# Reading the interface between a minibinder and ParE

The starting design is an 81-residue minibinder with three helices. It lays its second and third helices across a helix and several strands of the target, the plasmid stabilization system protein ParE from Parapedobacter. All structures here, and all judgments of whether binding rises, falls or holds, are computed rather than measured.

Target sequence: MSLEIHYTPKAKKSLQFLHAFITEKFGKRPADKFIREAEKTILLLKEQPYLFKKSELGEHIRLGLISRYTSFLYEVTNTRIILHFFWDNRQEPFYD

Starting design: EPLTEEDKKELEELLKKIEEVLEEMEKIYKKPPKKEKVEYLRYQVAFFLFLLSDDDGSEIVFAVYKQVYQKIKRALERAKQ

Structure prediction before any mutation:
Amino acid sequence: MSLEIHYTPKAKKSLQFLHAFITEKFGKRPADKFIREAEKTILLLKEQPYLFKKSELGEHIRLGLISRYTSFLYEVTNTRIILHFFWDNRQEPFYD
Amino acid sequence: EPLTEEDKKELEELLKKIEEVLEEMEKIYKKPPKKEKVEYLRYQVAFFLFLLSDDDGSEIVFAVYKQVYQKIKRALERAKQ
Repeated sequence: MSLEIHYTPKAKKSLQFLHAFITEKFGKRPADKFIREAEKTILLLKEQPYLFKKSELGEHIRLGLISRYTSFLYEVTNTRIILHFFWDNRQEPFYD
Repeated sequence: EPLTEEDKKELEELLKKIEEVLEEMEKIYKKPPKKEKVEYLRYQVAFFLFLLSDDDGSEIVFAVYKQVYQKIKRALERAKQ
């Protein structure tokens, strides 16, 4: 039995903000592709809730990736996968 | 979880520090492509401020934001060397 996916308000806000940013910089097609990749990753979590590493940011908090450019934090409870928020973790422009 | 009063004070101090760092980077990097990268850092800061604008769930967002600040600060220190 797969766990239910729950998006917190900040998870929804952060995805909306990222979609708007990608649309502004690269166009709607890449922004929509980002959303589809996020949805695919979240569906995989239902089958493999512990796929991604634990995070230092809290007990039971895990750090996931959407492709290699977007990070998100989530938590697995007995009944749900709780998505906390998403952010752009692209290699910072000054580190490469 | 909402930010504590201590966290809110720390956030206000962090915002002043980040603004100072970005201003210094803008003085150093006036031409592409580095200029555009600094503009991206301002977007990244604005993104976190938007997420921190309400109280719900802000503790974990703030923890990530502090990590982002440290990366930006290190980038400035390298640019000054």

In the middle of the interface, binder Phe47, Phe48, Phe50 and Leu51 cover a surface that includes target Phe17, Phe85 and Trp87. Binder Ile60, Val61 and Val64 gather around target Phe85, while binder Asp54 forms salt bridges with target Lys10 and Lys13. Near the target's C-terminus, its Phe94 and Tyr95 rest among several binder side chains.

Each mutant is compared with the baseline, meaning the best design so far. Changes are always made in the binder.

## 1. Ala63 to Glu

The Ala63 to Glu mutant shows poorer predicted binding and is dropped. On helix 3, both alanine and glutamate only graze target Leu57. Placing a charge beside that nonpolar residue may be costly, and binder Tyr29 and Val38 also lose contact with target Phe94.

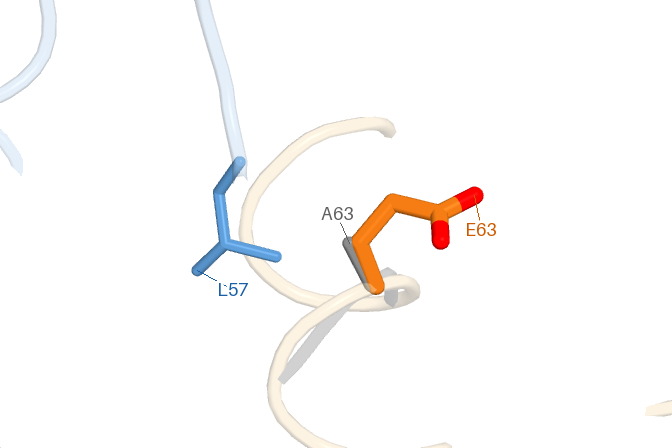
Ala63 to Glu beside target Leu57, with the old side chain gray, the new one orange and target residues blue. These views use one predicted model apiece and draw its polar contacts as dashes; a bond that most other predictions lack is treated as absent in the text.

## 2. Val61 to Tyr

With Val61 to Tyr, the binder is expected to bind far less avidly, so valine stays. This helix 3 residue sits against target Lys10 and Phe85. The mutant cannot be placed reliably on the target, plausibly because a large ring does not fit where a small branched side chain did.

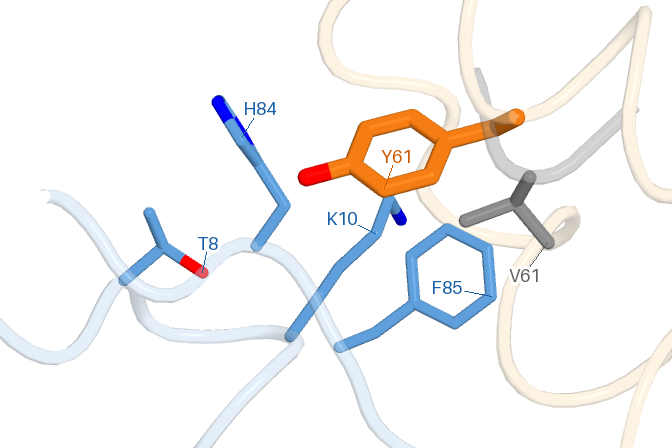
Val61 to Tyr with target Thr8, Lys10, His84 and Phe85.

## 3. Leu51 to Asn and Gly57 to Asp

Carrying Leu51 to Asn and Gly57 to Asp, the design is predicted to be a much weaker binder than the baseline, and neither change is kept. Leu51, on helix 2, contacts target Lys13, Ser14 and Phe85, with a backbone hydrogen bond to target Lys10, which loop residue Gly57 just brushes. No dependable bound structure emerges. A polar amide probably replaces leucine's packing badly, although losing the flexible glycine could contribute.

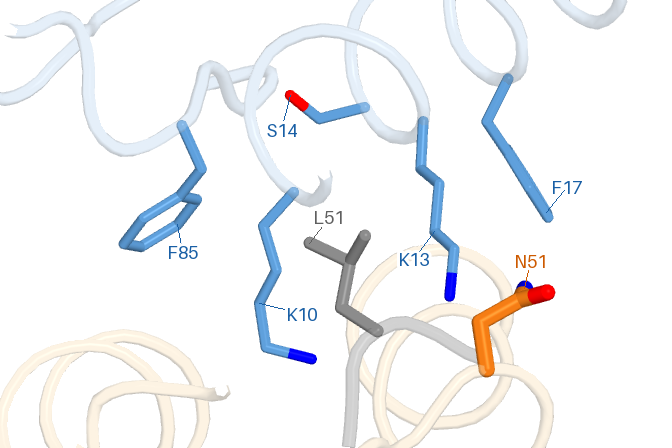
Leu51 to Asn, laid onto the baseline's pose, with target Lys10, Lys13, Ser14 and Phe85.

## 4. Tyr40 to Phe

Against the baseline, Tyr40 to Phe is predicted to leave binding about the same, so tyrosine stays. On helix 2, it leans on target Phe21 and hydrogen-bonds to target Asp88. Phenylalanine cannot make that bond, but touches both residues and target Arg90. The hydroxyl therefore seems dispensable.

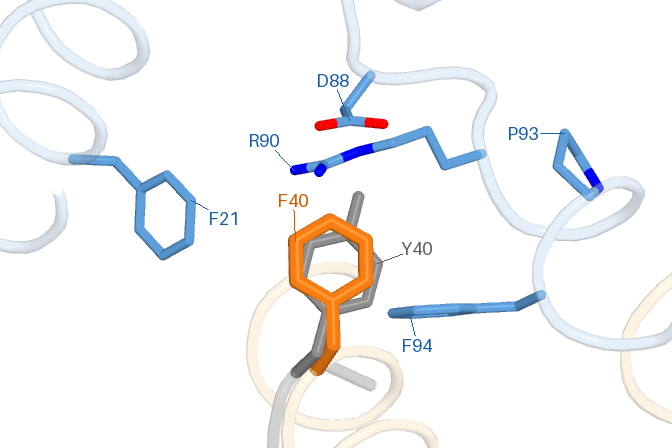
Tyr40 to Phe with target Phe21, Asp88 and Arg90.

## 5. Lys34 to Gln

The Lys34 to Gln mutant shows essentially unchanged computed binding and is not adopted. Near the start of helix 2, either side chain only skims target Phe94, so the positive charge appears to add little. Binder Arg78 loses its contact with target Tyr95 at no evident cost.

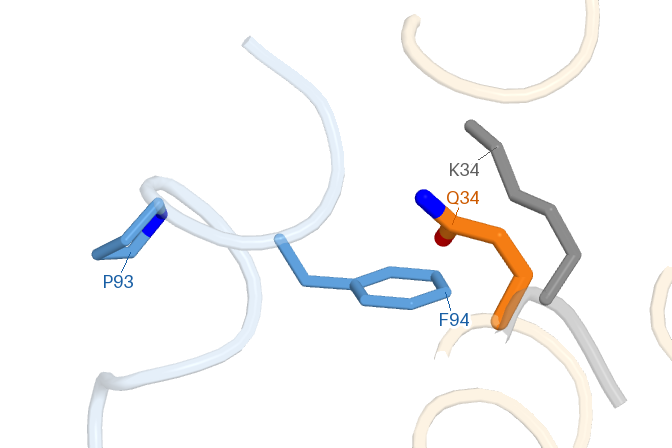
Lys34 to Gln near target Pro93 and Phe94.

## 6. Lys71 to Leu and Arg78 to Lys

With Lys71 to Leu and Arg78 to Lys, the binder is expected to bind less avidly, and the baseline stands. Both original helix 3 residues lie against target Tyr95, whereas neither replacement holds a steady contact. Binder Met25, Tyr29 and Lys37 also let go of target Phe94. A looser hold on the target's tail may explain the loss, but neither change can be singled out.

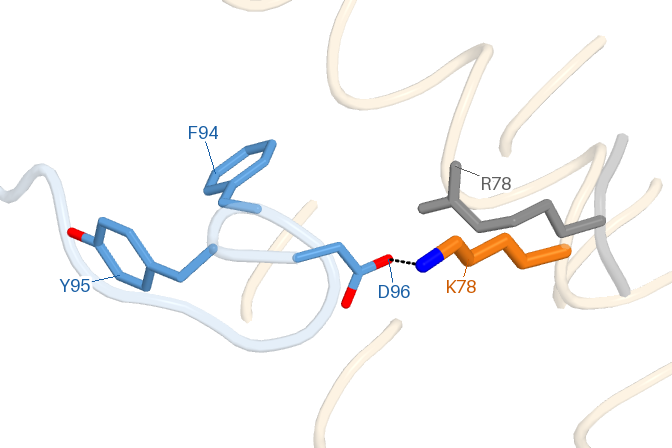
Arg78 to Lys with target Phe94, Tyr95 and Asp96.

## 7. Lys34 to Glu

Carrying Lys34 to Glu, the design is modelled as binding much like the baseline, which is retained. Glutamate gives up lysine's faint contact with target Phe94. Positive, neutral and negative side chains have now fared alike here, suggesting that this position makes no important charge interaction.

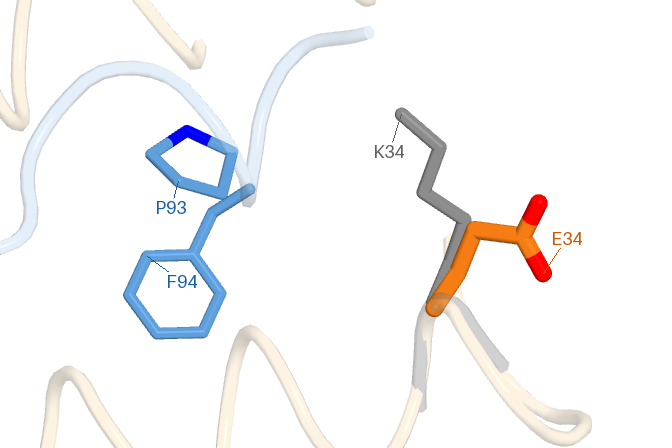
Lys34 to Glu near target Pro93 and Phe94.

## 8. Phe47 to Tyr

Against the baseline, Phe47 to Tyr is predicted to make little difference, and it is not kept. Phe47, on helix 2, touches target Ser14, Phe17, Leu18 and Trp87. Tyrosine loses the serine contact and adds a hydrogen bond to the backbone of target Phe86. Such a bond need not help, since both partners must first give up bonds to water.

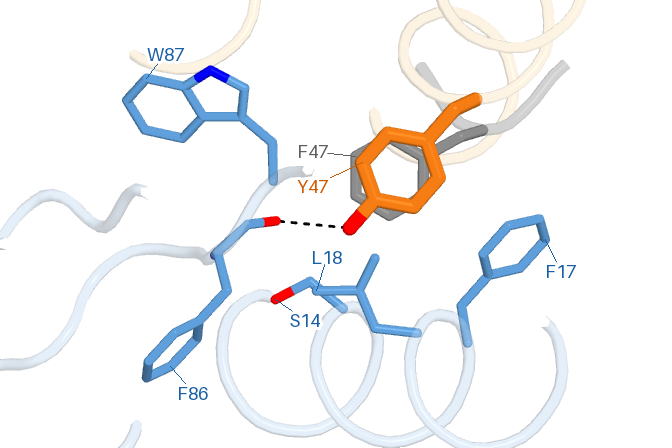
Phe47 to Tyr among target Ser14, Phe17, Leu18, Phe86 and Trp87.

## 9. Met25 to Leu and Tyr43 to Arg

The mutant with Met25 to Leu and Tyr43 to Arg shows about the same predicted binding, so the baseline holds. On helix 1, leucine loses methionine's contact with target Phe94. On helix 2, Tyr43 touches target Phe17 and Phe21; arginine keeps only the latter and brings its charge near the similarly charged target Lys25. These apparent drawbacks may be minor, or offset by a new contact between binder Phe48 and target Phe85.

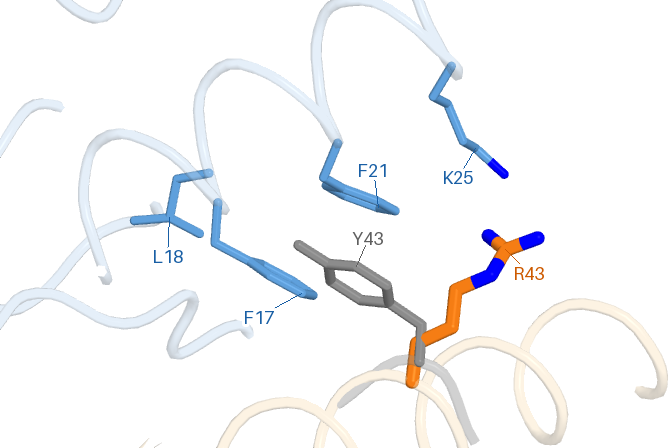
Tyr43 to Arg with target Phe17, Leu18, Phe21 and Lys25.

## 10. Tyr43 to Thr and Ala75 to Val

With Tyr43 to Thr and Ala75 to Val, the binder is expected to bind much as before, and neither is carried forward. Threonine still reaches target Phe21 but not target Phe17. On helix 3, valine keeps alanine's contact with target Phe94 and adds target Glu92. Position 43 again seems able to manage without a ring.

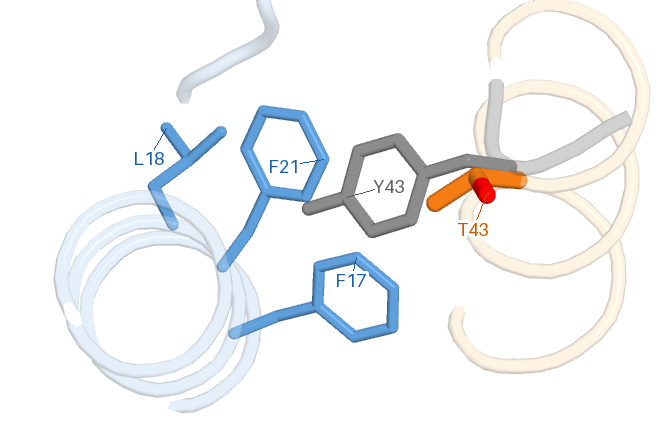
Tyr43 to Thr with target Phe17, Leu18 and Phe21.

## 11. Met25 to Tyr, Tyr40 to Asp and Arg78 to Gln

Carrying Met25 to Tyr, Tyr40 to Asp and Arg78 to Gln, the design is predicted to be a weaker binder and is set aside. Tyr25 still meets target Phe94, but Gln78 loses target Tyr95. Asp40 trades tyrosine's contacts with target Phe21 and Asp88 for a salt bridge to target Lys25. Since phenylalanine is tolerated at position 40, losing the ring is a plausible cause, though it is not tested alone.

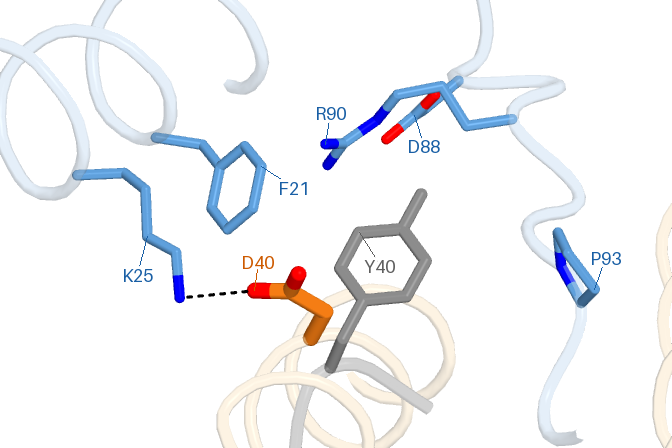
Tyr40 to Asp with target Phe21, Lys25 and Asp88.

## 12. Gln44 to Ala and Ser58 to Ala

Against the baseline, Gln44 to Ala with Ser58 to Ala is predicted to give a poorer binder, so both are dropped. Gln44, on helix 2, hydrogen-bonds to the backbone of target Asp88, while alanine makes no lasting contact. Position 58, on helix 3, only grazes target Lys10 either way. The missing amide is the likelier cause, and some packing against target Leu18 and Phe94 also disappears.

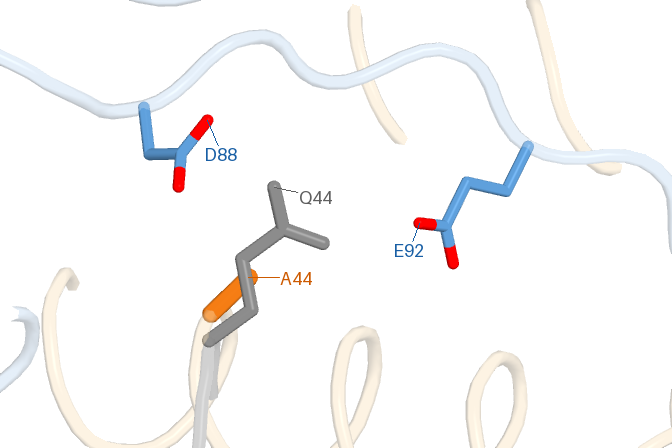
Gln44 to Ala with target Asp88 and Glu92.

## 13. Gly57 to Ala and Ile60 to Leu

The mutant with Gly57 to Ala and Ile60 to Leu shows roughly unchanged computed binding and is not adopted. Loop position 57 remains at the fringe of target Lys10. On helix 3, leucine keeps isoleucine's contacts with target Ile61, Leu73 and His84 but loses target Phe85. This largely nonpolar patch seems to accept either isomer.

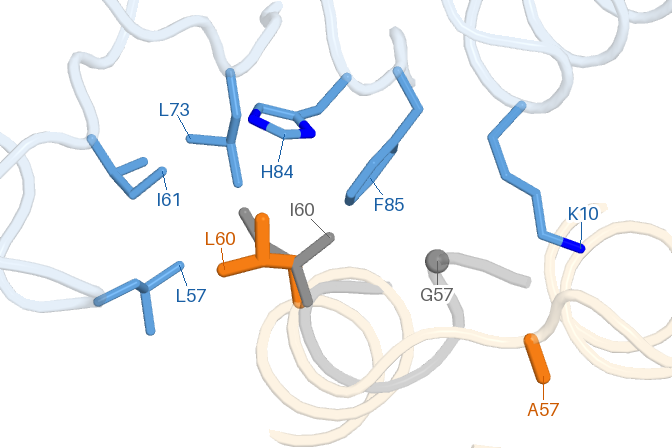
Ile60 to Leu and Gly57 to Ala with target Lys10, Ile61, Leu73, His84 and Phe85.

## 14. Lys31 to Glu and Phe47 to Leu

With Lys31 to Glu and Phe47 to Leu, the binder is expected to bind more avidly, and this mutant becomes the baseline. Loop residue Lys31 has no steady partner on the target, whereas glutamate lies against target Tyr95 and makes a backbone hydrogen bond to it. Binder Met25 and Tyr29 gather on that tyrosine too.

Leu47 keeps phenylalanine's contacts with target Ser14, Phe17 and Trp87, giving up target Leu18. The gain could reflect a better hold on the tail, an easier fit for the smaller side chain, or both.

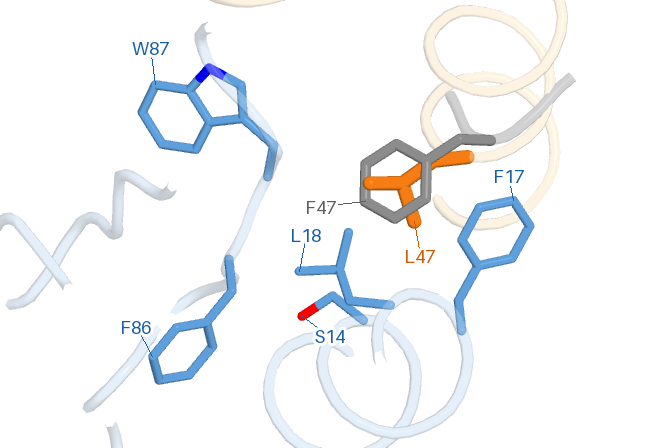
Phe47 to Leu among target Ser14, Phe17, Leu18 and Trp87.

## 15. Ile60 to Leu

Carrying Ile60 to Leu, the design is predicted to bind about as well as the new baseline, which stays. Isoleucine here touches target Ile61, Leu73 and Phe85, and leucine adds target Leu57 and His84. Touching more residues does not necessarily improve predicted binding.

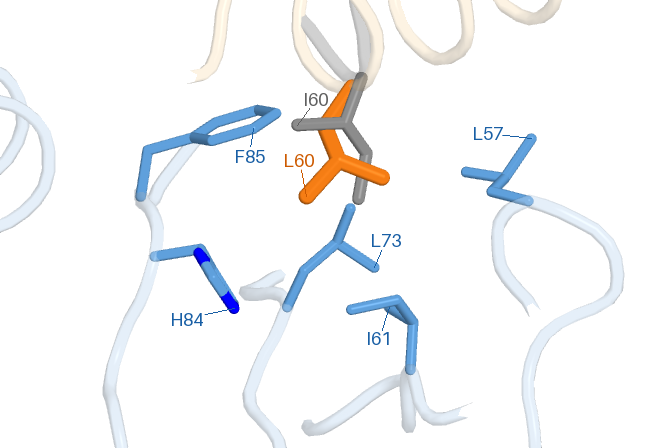
Ile60 to Leu with target Leu57, Ile61, Leu73, His84 and Phe85.

## 16. Lys37 to Leu, Ile60 to Leu and Lys71 to Leu

Against the baseline, Lys37 to Leu, Ile60 to Leu and Lys71 to Leu are together predicted to give a better binder, and all three are kept. On helix 2, Lys37 touches target Phe94 and forms a salt bridge with target Glu92; leucine instead lies along target Gln91, Glu92 and Pro93. Position 60 exchanges target Ile61 for target His84, and position 71 touches target Gln91 before and after. Binder Gln44 gains a hydrogen bond to the backbone of target Arg90.

The target's tail loses contacts with binder Leu22, Met25 and Tyr29 and gains them with binder Lys34 and Tyr40. Because Ile60 to Leu alone is neutral, the lysine replacements may be helping the tail settle along helix 2, though the three changes could act jointly.

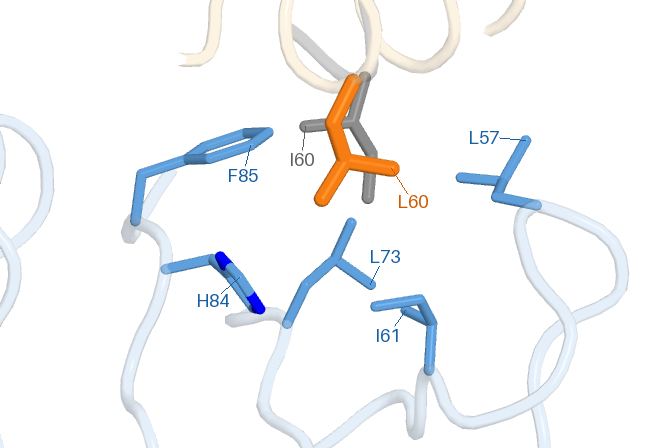
Ile60 to Leu, one of this mutant's changes, with target Ile61, Leu73, His84 and Phe85.

## 17. Tyr43 to Gln and Leu60 to His

The mutant with Tyr43 to Gln and Leu60 to His shows far poorer predicted binding and is discarded. In the baseline, Tyr43 contacts target Phe17 and Phe21, hydrogen-bonding to the former's backbone, and Leu60 nestles against target Leu73, His84 and Phe85. The mutant's placement is too uncertain to read new contacts. Position 43 has accepted polar residues before, so suspicion falls on the polar histidine ring entering a greasy patch.

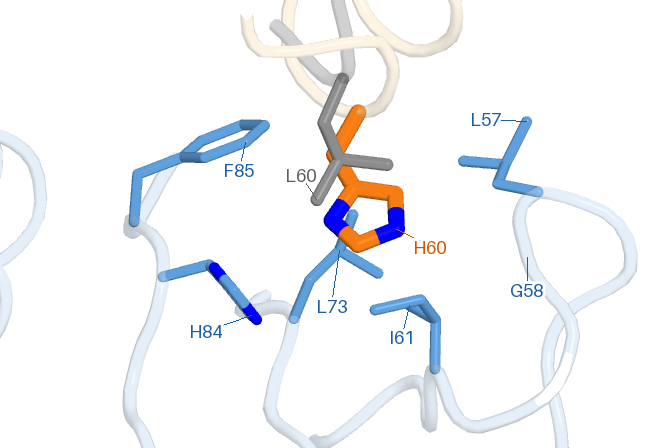
Leu60 to His, laid onto the baseline's pose, with target Leu73, His84 and Phe85.

## 18. Phe48 to Met, Val61 to Leu and Gln67 to Asp

With Phe48 to Met, Val61 to Leu and Gln67 to Asp, the binder is expected to bind far less avidly, and the baseline stands. Phe48, on helix 2, rests on target Trp87. On helix 3, Val61 meets target Lys10 and Phe85, and Gln67 meets target Leu57. No trustworthy complex is obtained for the mutant. Crowding at position 61 would agree with the tyrosine result, but the lost ring or the added charge could equally be responsible.

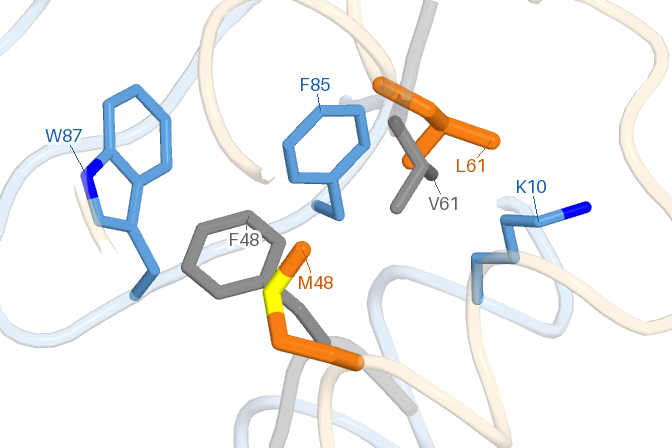
Val61 to Leu and Phe48 to Met with target Lys10, Phe85 and Trp87.

## 19. Tyr65 to Phe

Carrying Tyr65 to Phe, the design is predicted to be a stronger binder than the baseline, and the change is kept. Neither ring at this helix 3 position makes steady contact with the target, so contacts do not explain the gain. Removing the hydroxyl might improve the binder's internal packing.

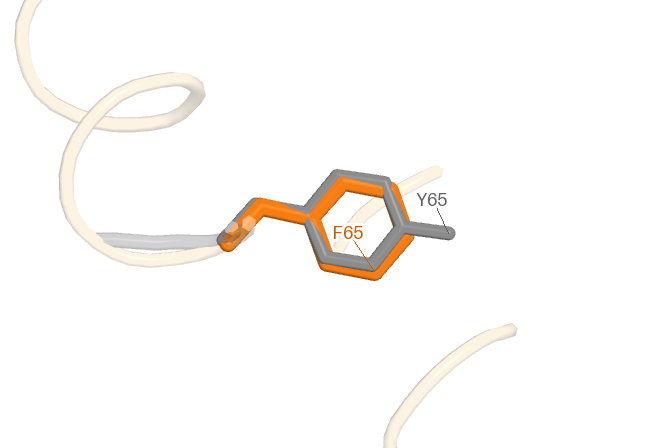
Tyr65 to Phe, with no target residue close enough to be drawn.

## The resulting design and what this target wants

Mutant 19 is the best design overall, with far better predicted binding than the start. It carries Lys31 to Glu, Lys37 to Leu, Phe47 to Leu, Ile60 to Leu, Tyr65 to Phe and Lys71 to Leu.

Final design: EPLTEEDKKELEELLKKIEEVLEEMEKIYKEPPKKELVEYLRYQVALFLFLLSDDDGSELVFAVFKQVYQLIKRALERAKQ

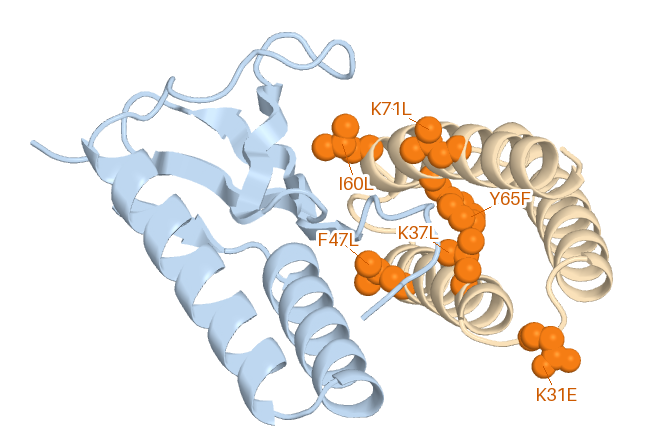
The final complex, with the target pale blue, the binder pale orange and side chains that differ from the start as orange spheres.

The predictions favor a nonpolar center over target Phe17, Leu73, Phe85 and Trp87. In the binder, that means leucine or an aromatic residue at 47, Phe48, Leu51, leucine or isoleucine at 60, and a compact valine at 61. Binder Phe50 and Val64 complete this surface, and binder Asp54 pairs with target Lys10 and Lys13, though these three binder positions are never varied.

Toward the target's tail, the predictions favor a binder with a ring at 40, a hydrogen-bonding glutamine at 44, and leucines at 37 and 71. Context may matter, since Leu71 also appears in a mutant with poorer predicted binding, and Glu31 has no steady target contact in the final model. Away from the interface, phenylalanine is favored over tyrosine at binder position 65, while positions 34 and 43 tolerate variety.

The predictions argue against a bulky residue at binder position 61. Less certainly, because those changes come in combinations, they also advise against polar residues at 51 and 60, aspartate at 40, and trimming Gln44 to alanine.